# Mutations in a nanobody designed against a bacterial VOC family protein

The target was a bacterial VOC family protein.

Target sequence: MTKSDELDVIHHAAIPVTDVAASVIWYQQHFRCVVAYQDATWALLKFANVSLALVTPGQHPPHLGVLHEHAEQFGALTTHRDKTRSIYVPDPDGNQIEIMDTQSVKR

Starting nanobody, numbered sequentially along the chain: EVQLVESGGGLVQPGGSLTLSCAASGSTVSDLVMAWYRQAPGKKRELVAGISINGGTNYMDSVKGRFTISRDNAKNSVYLQMNSLRAEDTAVYYCAADEFPGTGDWDYWGQGTLVTVSS

The predicted pose of the binder on its target:
Amino acid sequence: MTKSDELDVIHHAAIPVTDVAASVIWYQQHFRCVVAYQDATWALLKFANVSLALVTPGQHPPHLGVLHEHAEQFGALTTHRDKTRSIYVPDPDGNQIEIMDTQSVKR
Amino acid sequence: EVQLVESGGGLVQPGGSLTLSCAASGSTVSDLVMAWYRQAPGKKRELVAGISINGGTNYMDSVKGRFTISRDNAKNSVYLQMNSLRAEDTAVYYCAADEFPGTGDWDYWGQGTLVTVSS
Repeated sequence: MTKSDELDVIHHAAIPVTDVAASVIWYQQHFRCVVAYQDATWALLKFANVSLALVTPGQHPPHLGVLHEHAEQFGALTTHRDKTRSIYVPDPDGNQIEIMDTQSVKR
Repeated sequence: EVQLVESGGGLVQPGGSLTLSCAASGSTVSDLVMAWYRQAPGKKRELVAGISINGGTNYMDSVKGRFTISRDNAKNSVYLQMNSLRAEDTAVYYCAADEFPGTGDWDYWGQGTLVTVSS
């Protein structure tokens, strides 16, 4: 077993799409993945190592979700309906990074 | 902890039907992303069907139209209805689950149930 727990984890990437249903079909046709969630404004696709969110930008910002043991160091966390806790911060180029409290992610 | 127990495997003739069950304990199946995998002798384990937390389903091409995944929240179980079985469907079938939102990998696996399709 490697000590990859000494490196942080990218939990998911959220990329912009214009039509969620059509994009889910395209990804499932080209890649072996499982749909974890889907509605009209976004979907989450489970891959072997990370999840890929397909988002409509007006409803959900494109972003990277990163697990962090000390997410509160970035600011006050928002508790979501699924009990996960996170904060969005911009990187120097304005890309949104969702800093997720590792303990709040089920596992 | 989440535990998954498969049942319903057996010997069946080509063209026949079987229903596989995956009973979950330790969590509610409505909170789980779930899938069926299968592994034939000498082959890689392959995804057969998946079901999202809000009920969306997906299938590998070779089973579309023949297999149906479903969830029964009252019985805390997921099923795989297998119709029009073929010899190439012979495999050990595994139930897999991940808590949503999870870390990406399947966290929980059952021990498998054998399906043999033979004339």

All structures and binding effects described here were predicted by computation, and none was measured experimentally.

## 1. G102Q and G104Q

The CDR3 mutations G102Q and G104Q ranked worse than the starting design. The two glycines had made backbone hydrogen bonds to target His11 and Lys46, respectively, whereas the mutant could not be placed reliably. Added side chains may have disturbed the loop's fit, though neither mutation was tested alone.

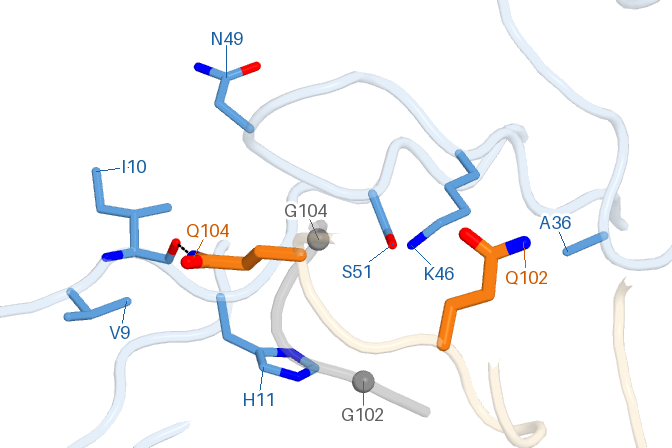
G102Q and G104Q near target His11 and Lys46, with old side chains in gray, new ones in orange and target residues in blue. Dashes in these pictures mark polar contacts in a single prediction; the text counts only contacts that most of the models share.

## 2. V33M

V33M, in CDR1, produced a large predicted loss against the starting design. Binder Val33 had rested on target Ala36, and with methionine no dependable binding arrangement emerged. The compact valine probably suited this spot better than a longer side chain.

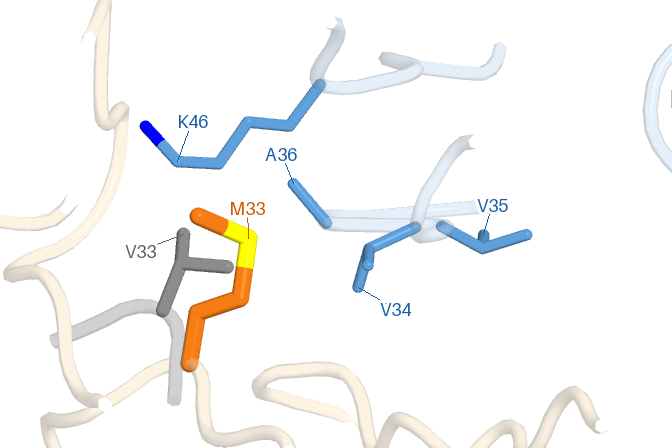
V33M beside target Val34, Val35, Ala36 and Lys46.

## 3. V33M and P101Y

Pairing V33M with the CDR3 mutation P101Y came out far behind in the prediction, so the starting design remained the running best. Binder Pro101 had lain against target Asp82 and Thr84, but the mutant's placement was uncertain. Because V33M alone had done similar damage, the tyrosine's effect could not be judged.

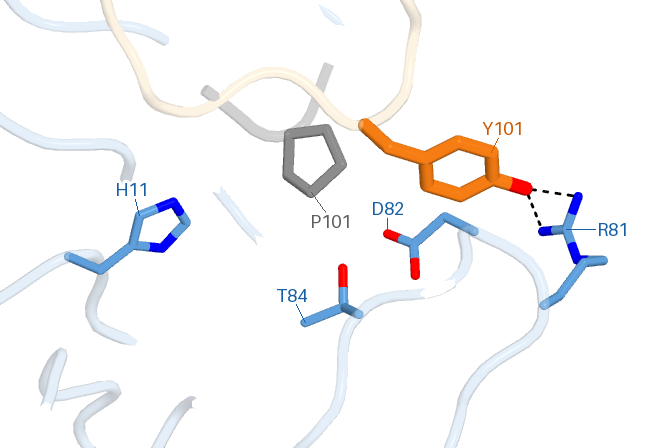
P101Y with target His11, Arg81, Asp82 and Thr84.

## 4. T103Y

With T103Y in CDR3, the modelled interface improved, and this mutant became the running best. The threonine had only grazed target His11 and Asn49. Tyrosine packed against target Val9, His11, Leu67, Val105 and Arg107, and made a backbone hydrogen bond to Arg107. Its ring apparently reached a partly hydrophobic patch, outweighing the packing lost between binder Asp98 and target Lys46 and between binder Pro101 and target Asp82.

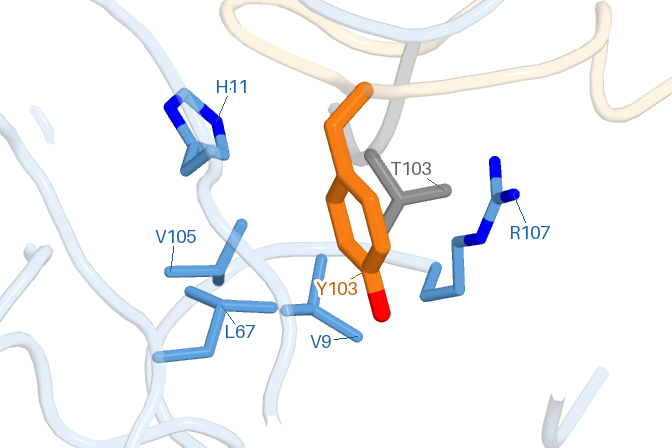
T103Y among target Val9, His11, Leu67, Val105 and Arg107.

## 5. D107Q

The CDR3 mutation D107Q was predicted to be harmful and was not kept. Binder Asp107 had formed a salt bridge with target Arg107, while the neutral glutamine found no lasting partner, suggesting that the charge mattered. Nearby, binder Glu99 and Pro101 lost packing, although binder Asp98 regained it against target Lys46.

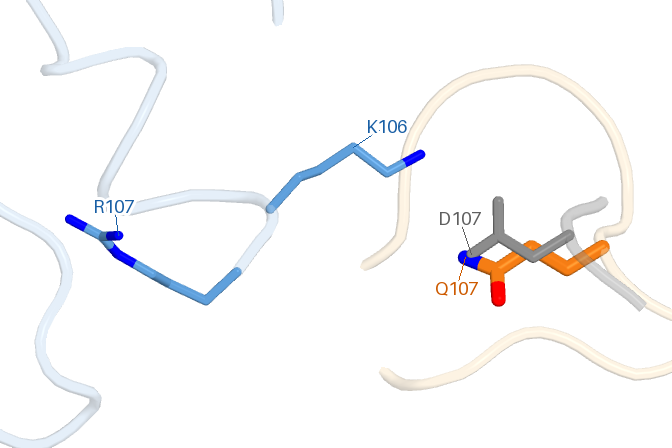
D107Q near target Lys106 and Arg107.

## 6. Y108F

Y108F, at the end of CDR3, ranked about level with the running best and was not adopted. Either ring merely brushed target Arg107, so the tyrosine hydroxyl seemed to contribute little.

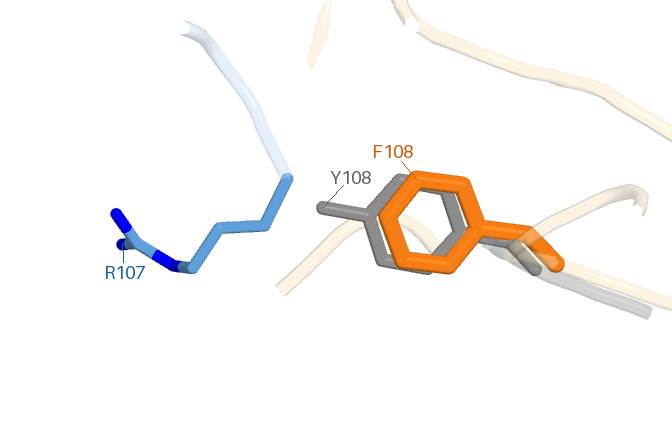
Y108F beside target Arg107.

## 7. V33L and G102Q

The modelled interface deteriorated sharply when V33L and G102Q were combined. In the running best, binder Val33 touched target Ala36 and the binder Gly102 backbone bonded to target His11, but the mutant had no convincing fit. Both positions may have been sensitive to extra bulk, as the earlier mutants also suggested.

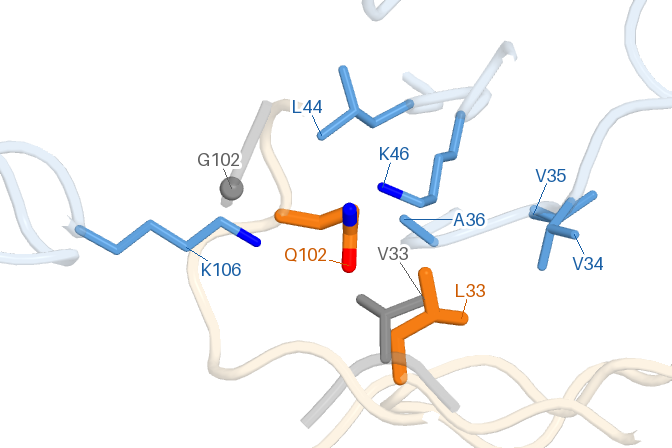
V33L and G102Q with target Val34, Ala36, Leu44 and Lys46.

## 8. G102L and D105E

G102L with D105E, both in CDR3, ranked far worse than the running best. Backbone hydrogen bonds had linked binder Gly102 to target His11, and binder Asp105 to target Ala48 and Arg107. The mutant complex was too uncertain to assign contacts. Since charge was conserved, a change in loop shape or fit was a plausible cause.

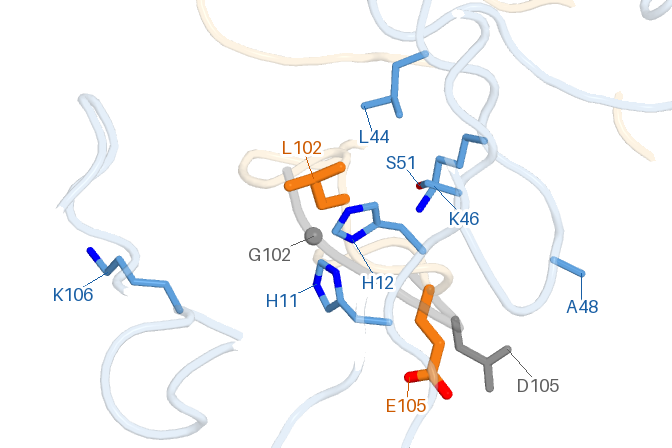
G102L and D105E near target His11, Lys46 and Ala48.

## 9. G56V and E99W

G56V in CDR2 and E99W in CDR3 together gave a large predicted gain, and both joined T103Y in the running best. Binder Val56 packed against target Val35, where glycine had made no consistent contact. Binder Trp99 lay against target Lys106 and Arg107, whereas glutamate had reached only Lys106. Binder Asp98 again packed against target Lys46, and binder Pro101 traded packing with target His11 for Asp82.

Both mutations plausibly buried more nonpolar surface, since an indole ring can cover the aliphatic stems of lysine and arginine. Their individual shares of the gain were unresolved.

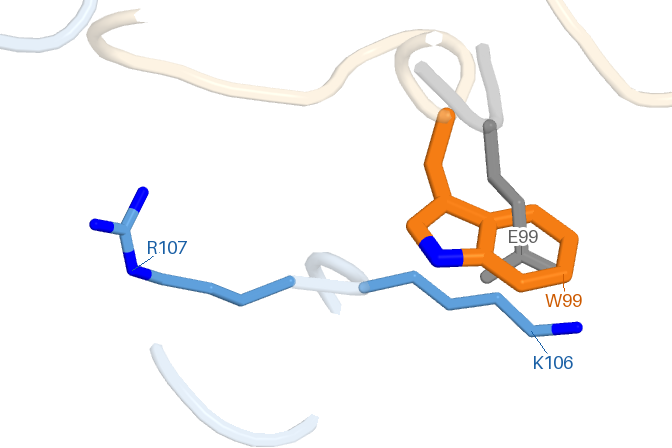
E99W beside target Lys106 and Arg107.

## 10. S52Y

S52Y, in CDR2, fell far behind the new running best in the prediction. The small serine had sat against target Val35 and Ala36, and the tyrosine mutant could not be positioned with confidence. A bulky ring probably prevented CDR2 from approaching this target strand.

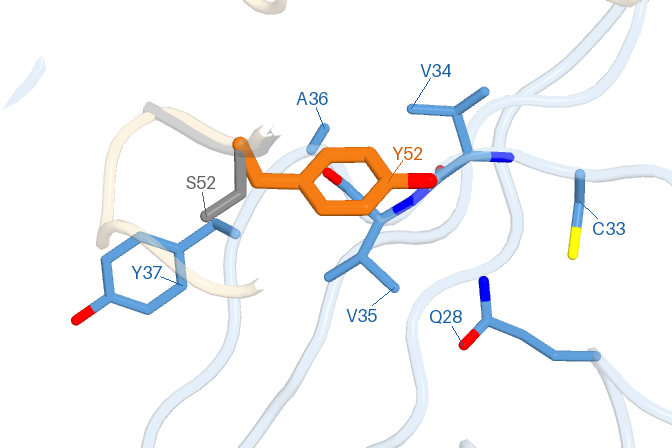
S52Y laid onto the earlier design's pose, near target Val34, Val35, Ala36 and Tyr37.

## 11. V33M and I53V

A predicted loss followed when V33M was paired with I53V in CDR2, and neither was kept. Binder Met33 retained the contact with target Ala36 and also reached Lys46. Binder Val53 preserved isoleucine's backbone hydrogen bond with target Ala36 and its packing against Tyr37. These contacts did not explain the loss, although V33M had already fared badly alone.

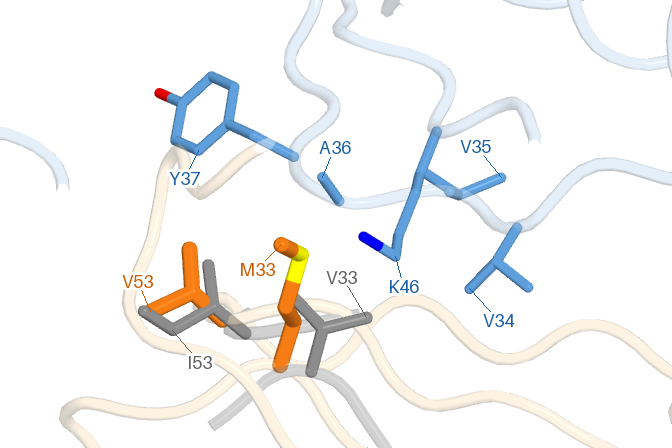
V33M and I53V with target Ala36, Tyr37 and Lys46.

## 12. I51W and F100V

I51W in CDR2 and F100V in CDR3 were together predicted to be very harmful. Binder Phe100 had covered target Ala36, Tyr37, Trp42 and Leu44, of which valine reached only Ala36, and neighboring Pro101 lost target Thr84. Binder Trp51 gave up isoleucine's marginal contact with target Val35. Uncovering the hydrophobic patch was a likely cause, though the tryptophan may have contributed.

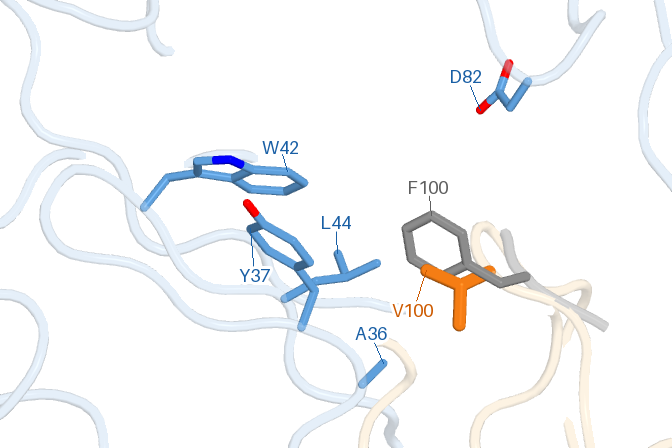
F100V with target Ala36, Tyr37, Trp42 and Leu44.

## 13. S52V and V56H

The CDR2 pair S52V and V56H ranked far worse than the running best. Both original residues had touched target Val35, with the serine also meeting Ala36, and no reliable complex was obtained after their replacement. Crowding at binder position 52 would agree with S52Y, but the histidine's part could not be separated.

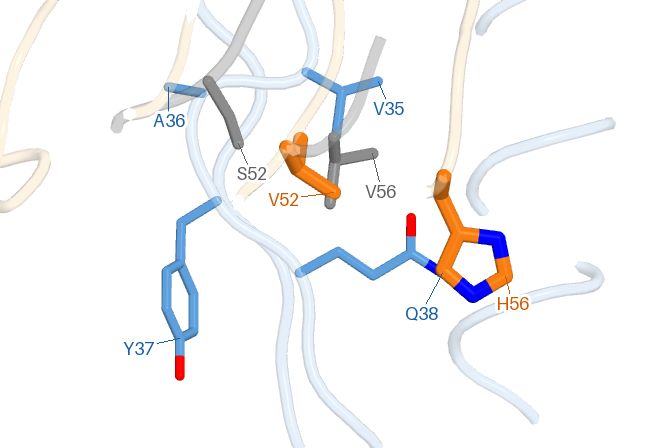
S52V and V56H along target Val35, Ala36, Tyr37 and Gln38.

## 14. F100K and Y103E

Introducing F100K and Y103E into CDR3 caused a large predicted loss. The extensive packing of both rings gave way to glancing contacts, lysine with target Asp82 and glutamate around target Val9, His11 and Leu67. Binder Pro101 also lost its packing, and binder Gly102 its hydrogen bond to target His11. Charged groups are costly to bury and probably suited these largely nonpolar patches poorly.

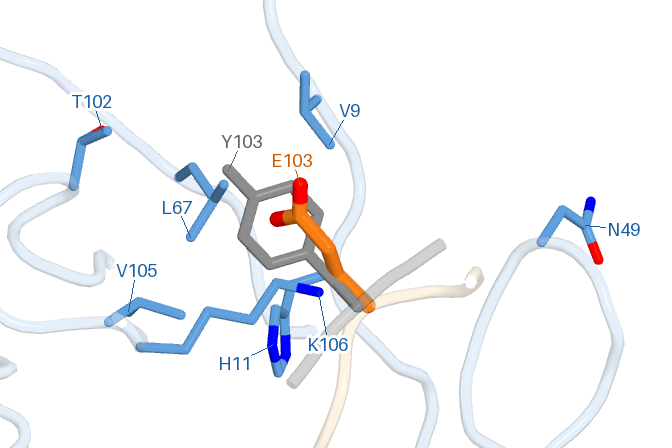
Y103E near target Val9, His11, Asn49 and Leu67.

## 15. W99E and Y103T

W99E and Y103T, which restored two starting residues, came out behind the running best in the prediction. Binder Glu99 still contacted target Lys106 and Arg107 and added a hydrogen bond to the Arg107 backbone. Of the tyrosine's partners, however, binder Thr103 kept only target Val105. Reduced packing there was the likelier cause, given the earlier result for T103Y alone.

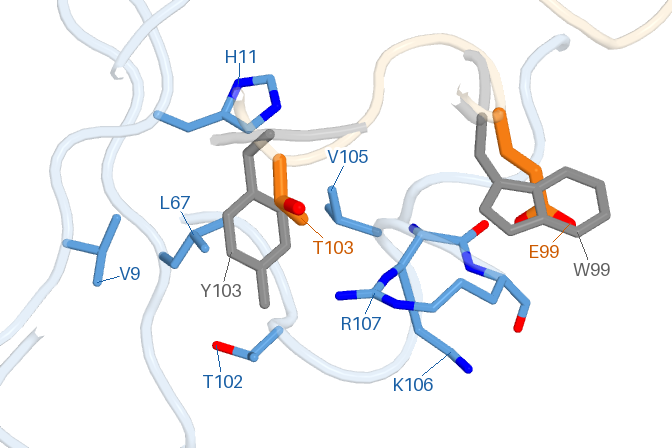
W99E and Y103T with target Val9, His11, Val105, Lys106 and Arg107.

## 16. W99H and G104H

With W99H and G104H in CDR3, the modelled interface deteriorated. Binder His99 kept target Lys106 but lost Arg107. Binder His104 retained glycine's backbone hydrogen bond to target Lys46, added packing against Ala48, Asn49 and Val50, and bonded to the Asn49 backbone. Meanwhile, binder Tyr103 lost target Val9 and His11, so the new contacts apparently did not compensate for reduced aromatic packing.

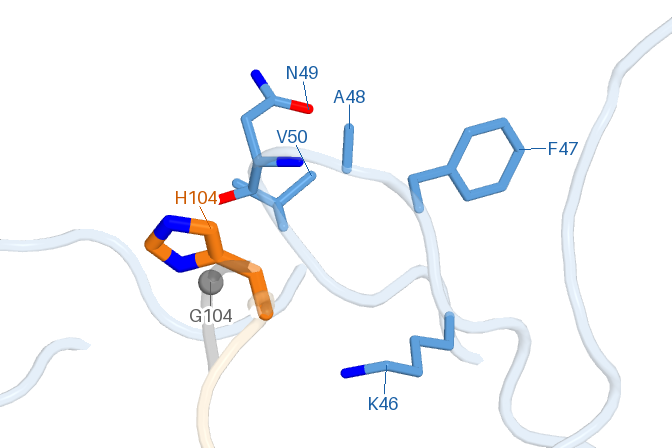
G104H beside target Lys46, Ala48, Asn49 and Val50.

## 17. D105V

D105V, in CDR3, ranked worse than the running best. The aspartate's backbone had hydrogen-bonded to that of target Ala48, whereas valine only packed against this residue. Binder Tyr103 again lost target Val9 and His11, suggesting that the branched side chain had shifted the loop.

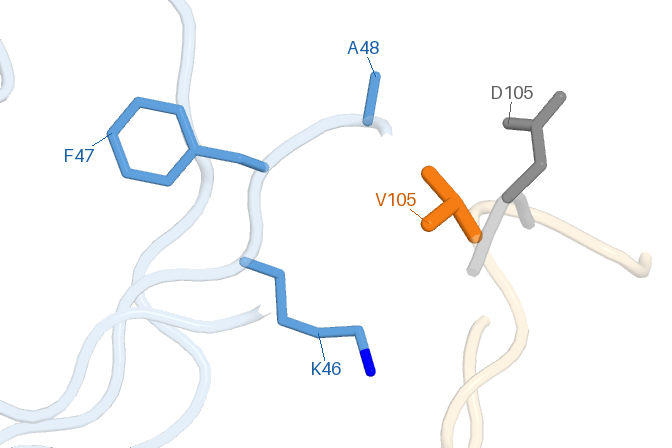
D105V near target Lys46, Phe47 and Ala48.

## 18. Y103F

Y103F was predicted to be harmless but offered no clear gain, and the running best kept its tyrosine. Phenylalanine maintained packing with target Val9, His11 and Leu67 while losing Val105 and Arg107, and binder Pro101 gained packing against target His11. The ring therefore seemed more important than its hydroxyl.

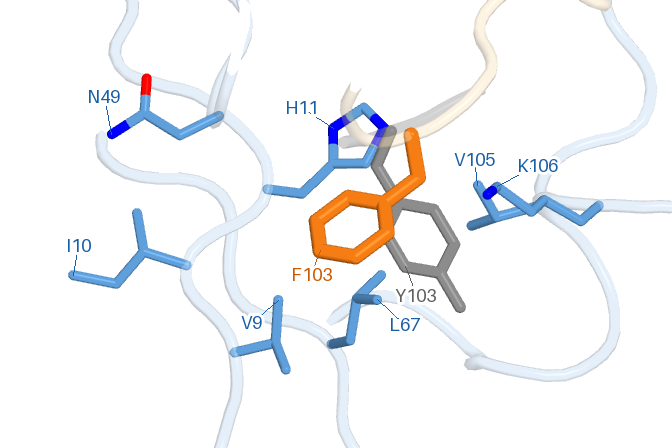
Y103F among target Val9, His11, Leu67 and Val105.

## Final design and target preferences

The best design overall was mutant 9, which carried G56V, E99W and T103Y and ranked far better than the start, with a confidently predicted interface.

Final sequence: EVQLVESGGGLVQPGGSLTLSCAASGSTVSDLVMAWYRQAPGKKRELVAGISINGVTNYMDSVKGRFTISRDNAKNSVYLQMNSLRAEDTAVYYCAADWFPGYGDWDYWGQGTLVTVSS

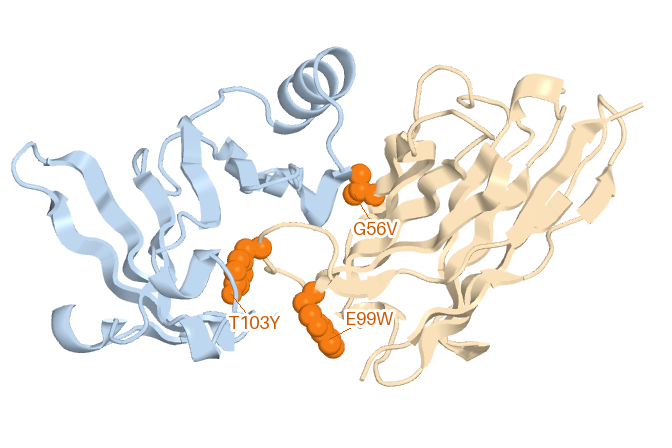
The final complex, with the target in pale blue, the binder in pale orange and the G56V, E99W and T103Y side chains as orange spheres.

The predictions favored aromatic side chains in CDR3: Phe100 on target Ala36, Tyr37, Trp42 and Leu44, and tyrosine or phenylalanine at position 103 on target Val9, His11 and Leu67. They also favored, as a pair, binder Trp99 against target Lys106 and Arg107 and binder Val56 against target Val35. Backbone hydrogen bonds from binder Ile53, Gly102, Gly104 and Asp105 accompanied this packing. Aspartate was preferred to glutamine at binder position 107, although its salt bridge was not among the final contacts.

The predictions disfavored enlarging binder Val33 or Ser52 and placing valine at binder position 105. Replacing binder Phe100, Gly102 or Gly104 also fared poorly, though only double mutants tested those positions. Overall, the preferred binder kept compact residues against the target strand around Ala36 and held rings, rather than short or charged side chains, over the two nonpolar patches.